Biochemist: The target is a bacterial HEPN domain-containing protein, with this sequence: MTVDTVKTIAYWRESAAYDLETGQTLLRSKKYPYALFFGHLAIEKLLKALVVRHSGGHAPYSHSLVMLAGKTGLALPEAMIDQLAEFMEFHTEARYPDAKMDFYQKCTREFARGKFKEVKKVYTWLLKKSGI

The starting minibinder, our first parent sequence, is: QERLLRARERIDETGRKLFARAVAKALRAFPDIDADAFLERLGPVRRSFESWFRRQAEAAGGGLSREELAAAYLRALQAVRRLDEEIAAESAAQ

Folding the sequences together gives this model.
């Protein structure tokens, strides 16, 4: 593993941790759609760190958590892949709410807290499984 | 009141999970697709499916049979696969 690869992995991992903390802060501040948006970013960046670790190259330019997961070299449970597919909604819908604000209305306290808890469990699982 | 809200929440959760499964399957089947273009176009497809699913489940009194749920999943998968195919065709036409 090259020095540039080690630095790139650390960059993505640290940026992921920063975004997870930001999401947690926004959750406490009741900014539920934005909390979930940052939860998605944290998972995306952690997956990019894992792709770099596996390939030795640059992280792909992609927001697709499912495609990124497929490039990590890890065997994720099917239920977790389904969760990643669900998290991708948080990226697109929180940033560009529809005219009816359907996603913002769905983001109740209970929904957002539950989904952020799922995000943290996936995040922690990825760290433990990968050792990074 | 509260019972009706909980029933609707369970219906919506089921529809959301069926659609997410369809998305996961489609993205794994087409690993070379422009994932960002797919994600930008997914919202209307998801909303259309989730609205249809809620209507079906409510018309059935809140519960769908195993066969009806399987049919709903296949509908979600077809909608998502059509989107993947449209994006792939557009990329090939450049």
């Amino acid at each position: 593993m090259t020095v540039d690869t080690v630095k790139t992995i650390a960059y993505w991992r640290e940026s992921a941790a920063y975004d997870l903390e930001t999401g947690q802060t926004l959750l406490r501040s009741k900014k539920y759609p934005y909390a979930l948006f940052f939860g998605h970013l944290a998972i995306e960046k952690l997956l990019k760190a894992l792709v770099v670790r596996h390939s030795g190259g640059h992280a792909p330019y992609s927001h697709s958590l499912v495609m990124l997961a497929g490039k990590t070299g890890l065997a994720l449970p099917e239920a977790m892949i389904d969760q990643l597919a669900e998290f991708m909604e948080f990226h697109t819908e929180a940033r560009y709410p529809d005219a009816k604000m359907d996603f913002y209305q769905k983001c109740t306290r209970e929904f957002a807290r539950g989904k952020f808890k799922e995000v943290k469990k996936v995040y922690t699982w990825l760290l433990k499984k990968s050792g990074i | 009141q509260e019972r009706l809200l909980r029933a609707r929440e369970r219906i919506d959760e089921t529809g959301r999970k069926l659609f997410a499964r369809a998305v996961a399957k489609a993205l794994r089947a087409f690993p070379d697709i422009d994932a960002d273009a797919f994600l930008e176009r997914l919202g209307p497809v998801r909303r259309s499916f989730e609205s249809w699913f809620r209507r079906q489940a409510e018309a059935a009194g809140g519960g769908l049979s195993r066969e009806e749920l399987a049919a709903a999943y296949l509908r979600a998968l077809q909608a998502v696969r059509r989107l993947d195919e449209e994006i792939a065709a557009e990329s090939a036409a450049q």

Where do they meet?

Structural biologist: Two binder helices lie against a largely helical, acidic surface that includes the target's Asp82, Glu86, Glu89 and Glu93, beside a loop carrying its His63. Every structure and binding effect here is computed, not measured in a laboratory.

Biochemist: Binder Arg16, in helix 1, forms a salt bridge with target Glu86 and rests against Phe111, near the positive Lys106 and Lys115. I'm worried Arg16Gly might wreck binding. Should I be?

Structural biologist: Yes, binding is predicted to worsen sharply, with no reliable placement of the binder. Glycine offers neither charge nor packing surface, and may loosen the helix.

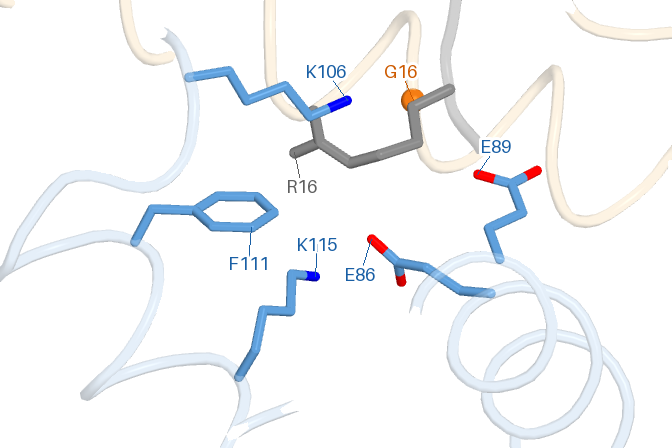
Arg16Gly near target Glu86 and Phe111, with the old side chain gray, the new orange and target residues blue. Throughout, dashed lines are the polar contacts of just the one model drawn; the text goes by what most predictions agree on, which may be fewer bonds.

Biochemist: Binder Ala35, in helix 2, only grazes target Ser62, Ser64 and Met67. After Ala35Asp, is binding more or less avid?

Structural biologist: More avid, the predictions suggest. Asp35 hydrogen-bonds to Ser62 and nestles against both serines, probably because a carboxylate suits this polar loop. Binder Leu39 and Glu40 also gain packing on target Thr92 and Tyr96, respectively. This becomes the parent sequence.

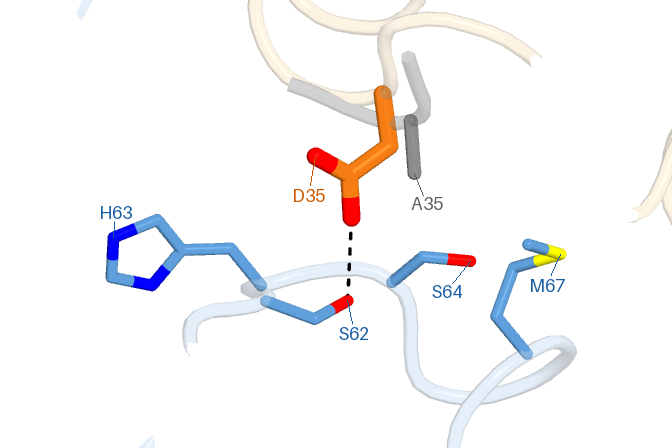
Ala35Asp beside target Ser62, His63, Ser64 and Met67.

Biochemist: Binder Leu39, in helix 2, sits against target His63, Met88 and Thr92. Is binding better after Leu39Ile, or not?

Structural biologist: Not. It's predicted to be far worse, without a dependable pose. Isoleucine is just as hydrophobic but branches nearer the backbone, so shape probably matters.

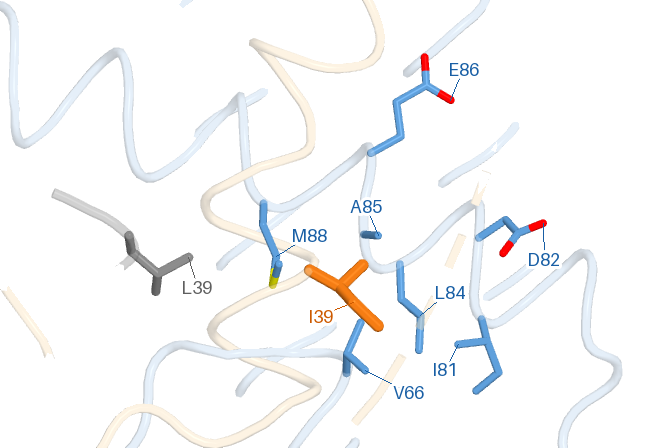
Leu39Ile, overlaid on the parent's pose, with target Val66, Ala85 and Met88.

Biochemist: Say whether Leu39Asp, replacing that same packed leucine, hurts or helps.

Structural biologist: It hurts badly in the prediction, and the docking becomes uncertain. Aspartate likely fails to fill leucine's space, and puts a charge against nonpolar surface.

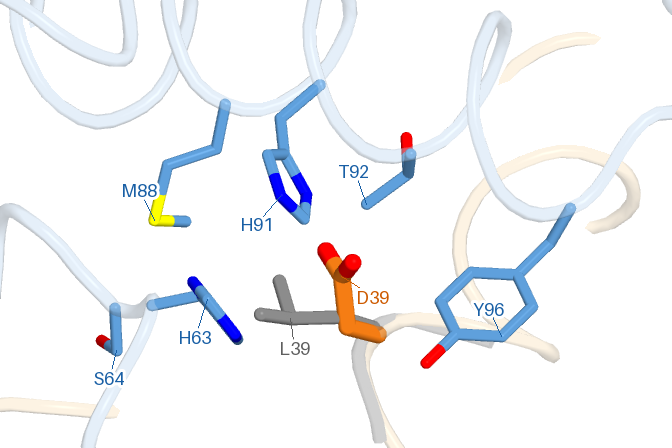
Leu39Asp, overlaid on the parent's pose, with target His63, Met88 and Thr92.

Biochemist: Binder Ala20, in helix 1, lies against target Ala85 and Glu86. Does Ala20Gly tend to improve or spoil binding?

Structural biologist: It's expected to spoil it severely, with no convincing complex. Losing the methyl group may leave a gap and weaken the helix.

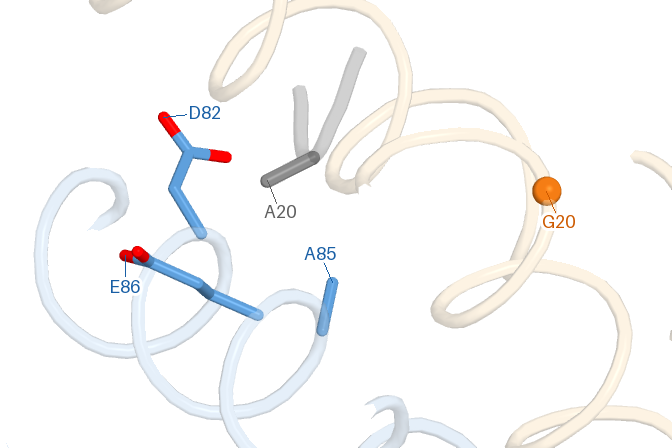
Ala20Gly, overlaid on the parent's pose, with target Asp82, Ala85 and Glu86.

Biochemist: Binder Arg28, in helix 1, pairs with target Glu78. Should I worry that Arg28Gln might damage binding?

Structural biologist: Yes, modelled binding is worse. Gln28 merely brushes target Ile81, and losing the salt bridge is the likely cost. Elsewhere, binder Asp35 gains a hydrogen bond to the target's His63 backbone, while Leu39 leaves Met88.

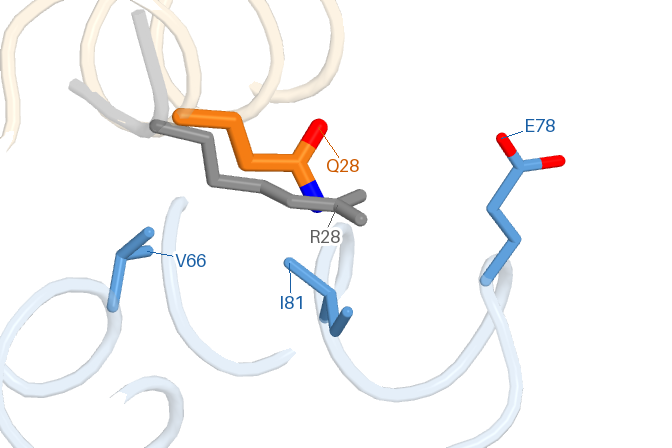
Arg28Gln near target Val66, Glu78 and Ile81.

Biochemist: Binder Arg47, in helix 2, makes salt bridges with target Glu93 and Asp102. Does Arg47Lys bind more or less avidly?

Structural biologist: Far less avidly, by prediction, with no trustworthy pose. Lysine keeps the charge, but perhaps cannot span the acids as arginine's broad guanidinium group does.

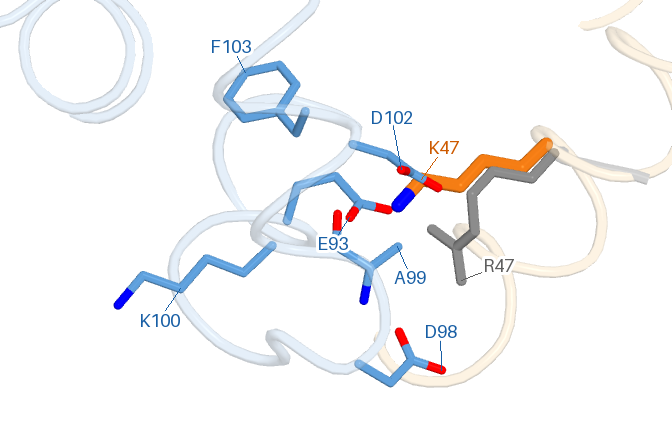
Arg47Lys, overlaid on the parent's pose, with target Glu93, Asp98 and Asp102.

Biochemist: Binder Pro44, in helix 2, has no consistent contact with the target. Is binding better after Pro44Glu?

Structural biologist: No, it's computed to be much worse. Glu44 finds no steady partner either, but the binder shifts and its Arg47 stops packing against target Asp102. Direct contacts don't explain this; proline may help shape the helix.

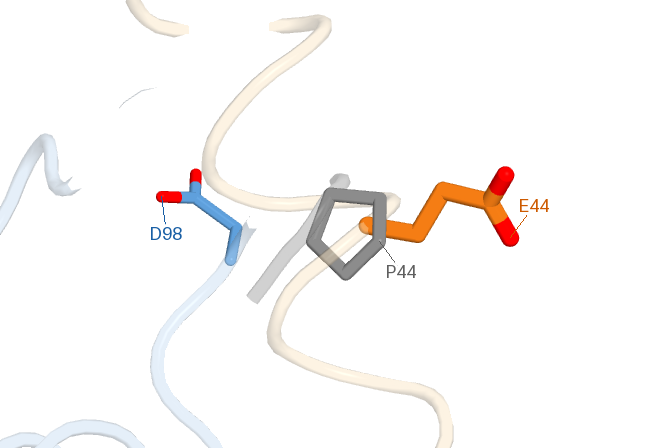
Pro44Glu near target Asp98.

Biochemist: With Asp35 in place, binder Arg16 still meets target Glu86 and Phe111. Say whether Arg16Gly helps or hurts in this background.

Structural biologist: It hurts greatly in the prediction, again leaving the pose unresolved. Asp35 apparently cannot compensate for the missing arginine.

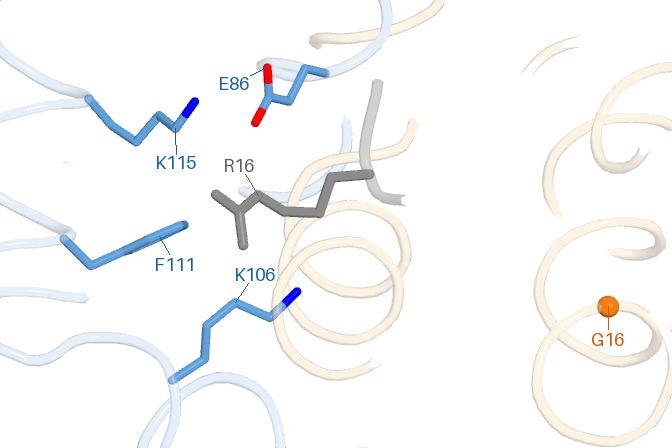
Arg16Gly, overlaid on the parent's pose, with target Glu86, Lys106, Phe111 and Lys115.

Biochemist: Binder Lys25, in helix 1, makes no lasting target contact. Could you tell me whether Lys25Arg improves or spoils binding?

Structural biologist: It's predicted to improve it. Arg25 forms salt bridges with target Glu78 and Asp82, probably through its longer reach and wider head group. Binder Asp35 adds hydrogen bonds to the backbone of target His63 and Ser64, although Leu27 and Leu39 lose their packing on target Met88. The parent sequence now carries Asp35 and Arg25.

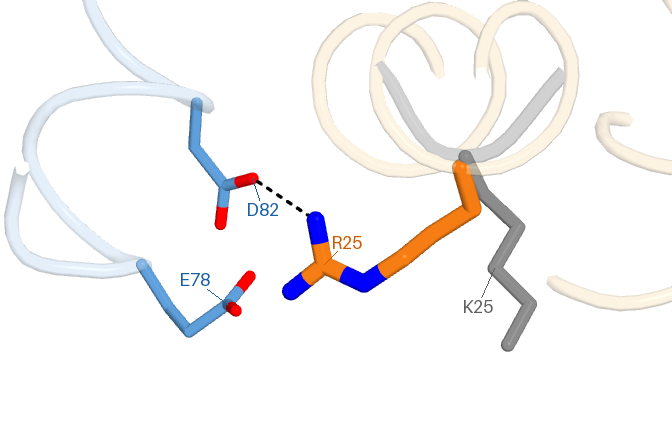
Lys25Arg with target Glu78 and Asp82.

Biochemist: Binder Gly43, in helix 2, makes glancing contact with target Glu93. Should I fear for binding with Gly43Ile?

Structural biologist: Yes, predicted binding falls steeply, and no clear pose emerges. There is probably too little room for a bulky, branched side chain.

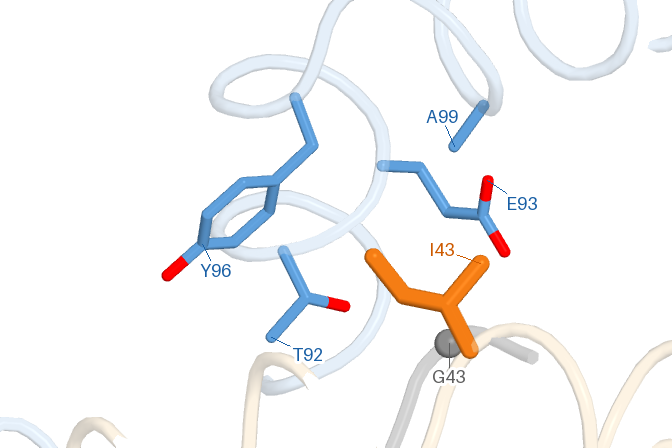
Gly43Ile near target Thr92, Glu93 and Tyr96.

Biochemist: Binder Glu50, in helix 2, pairs with target Lys106 but lies near the like-charged Glu89. After Glu50Arg, is binding tighter or weaker?

Structural biologist: Much weaker in the model, which cannot place the binder with confidence. Repulsion from Lys106, replacing a salt bridge, may outweigh any attraction to Glu89.

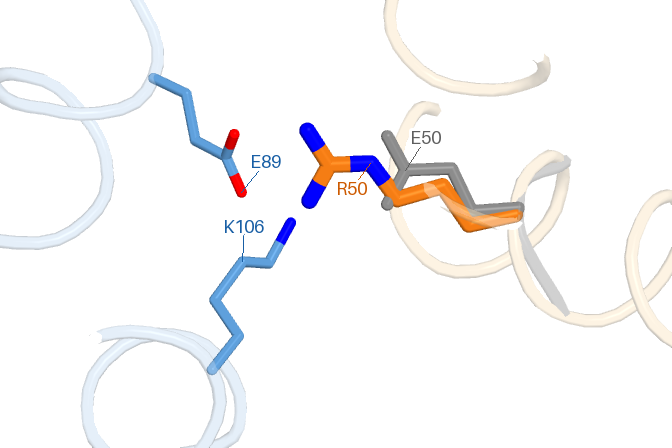
Glu50Arg, overlaid on the parent's pose, with target Glu89 and Lys106.

Biochemist: In this parent sequence, binder Arg47 bridges target Glu93 and Asp98, also packing against the latter. Is Arg47Tyr better, or not?

Structural biologist: Not. Expected binding is far poorer, with no settled arrangement. A neutral aromatic ring presumably cannot replace those salt bridges.

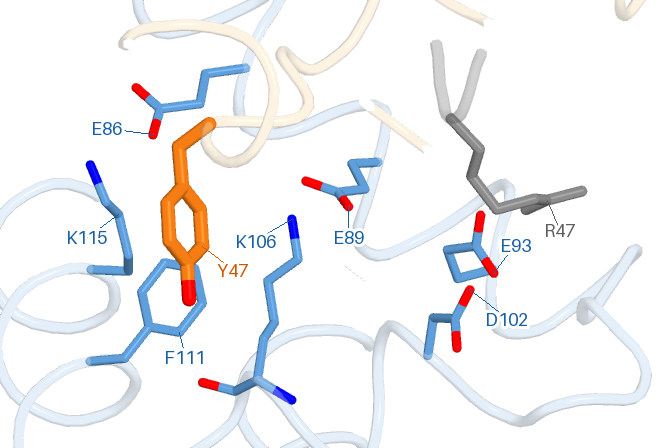
Arg47Tyr, overlaid on the parent's pose, with target Glu89, Glu93 and Asp102.

Biochemist: And with Arg47 holding those same acids, does Arg47Lys hurt or help now?

Structural biologist: It hurts considerably, the prediction says. Lys47 pairs with target Asp102 instead of Glu93 and Asp98. Together, the variants here suggest that both arginine's charge and its geometry matter.

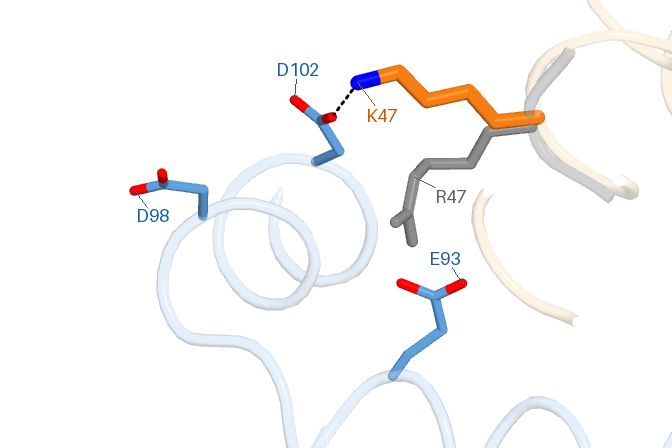
Arg47Lys with target Glu93, Asp98 and Asp102.

Biochemist: Binder Asp35 hydrogen-bonds to target Ser62 and the backbone of His63 and Ser64. Would Asp35Asn tend to improve or spoil binding?

Structural biologist: It's predicted to spoil it markedly. Asn35 keeps no stable contact, and the binder moves. The loop likely prefers a charged hydrogen-bond acceptor to an amide. Alanine was tolerated in the starting design, though, so lost charge may not be the whole explanation.

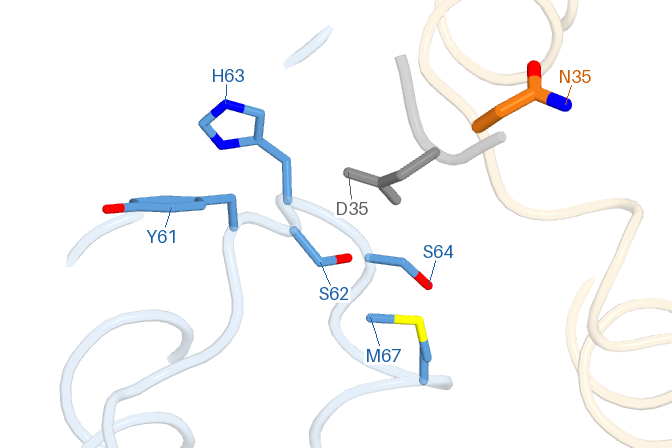
Asp35Asn beside target Ser62, His63 and Ser64.

Biochemist: Binder Arg46, in helix 2, leans on target Glu89. I'm worried Arg46Lys might wreck binding. Should I be?

Structural biologist: Yes, computed binding is far worse, and the binder's position becomes doubtful. Lysine may not reproduce arginine's flat packing surface, though that contact hardly explains so large a loss.

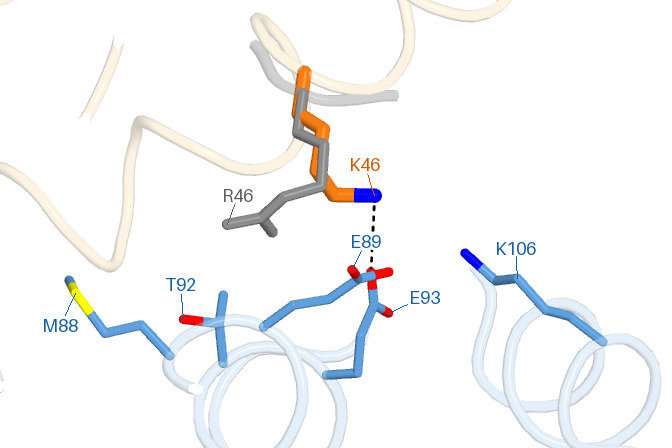
Arg46Lys, overlaid on the parent's pose, with target Glu89, Thr92 and Glu93.

Biochemist: Which design comes out best overall?

Structural biologist: The one carrying Ala35Asp and Lys25Arg. It is predicted to bind far better than the starting design, with a confidently modelled interface. Its sequence is: QERLLRARERIDETGRKLFARAVARALRAFPDIDDDAFLERLGPVRRSFESWFRRQAEAAGGGLSREELAAAYLRALQAVRRLDEEIAAESAAQ

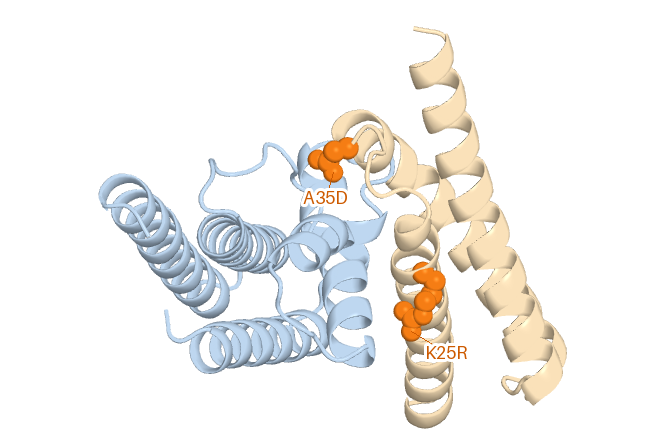
The final complex, with the target pale blue, the binder pale orange and the side chains of Lys25Arg and Ala35Asp as orange spheres.

Biochemist: So what does this target want from a binder?

Structural biologist: The predictions favor arginines along its acidic surface: binder Arg16 at target Glu86, Arg25 and Arg28 at Glu78, Arg21 and Arg25 at Asp82, Arg46 at Glu89, and Arg47 at Glu93 and Asp98. They also favor acids in particular places, with binder Asp35 at the target's Ser62–Ser64 loop and Glu50 opposite Lys106. Close packing seems to call for the binder's Ala20 against target Ala85 and its Leu39 against His63 and Thr92.

They argue against lysine at binder positions 46 and 47, glycine at 16 or 20, bulk at 43, and removing or reversing the paired charges. Pro44 is best kept despite lacking steady contacts, and even look-alike substitutions such as Leu39Ile and Asp35Asn are predicted to cost a great deal.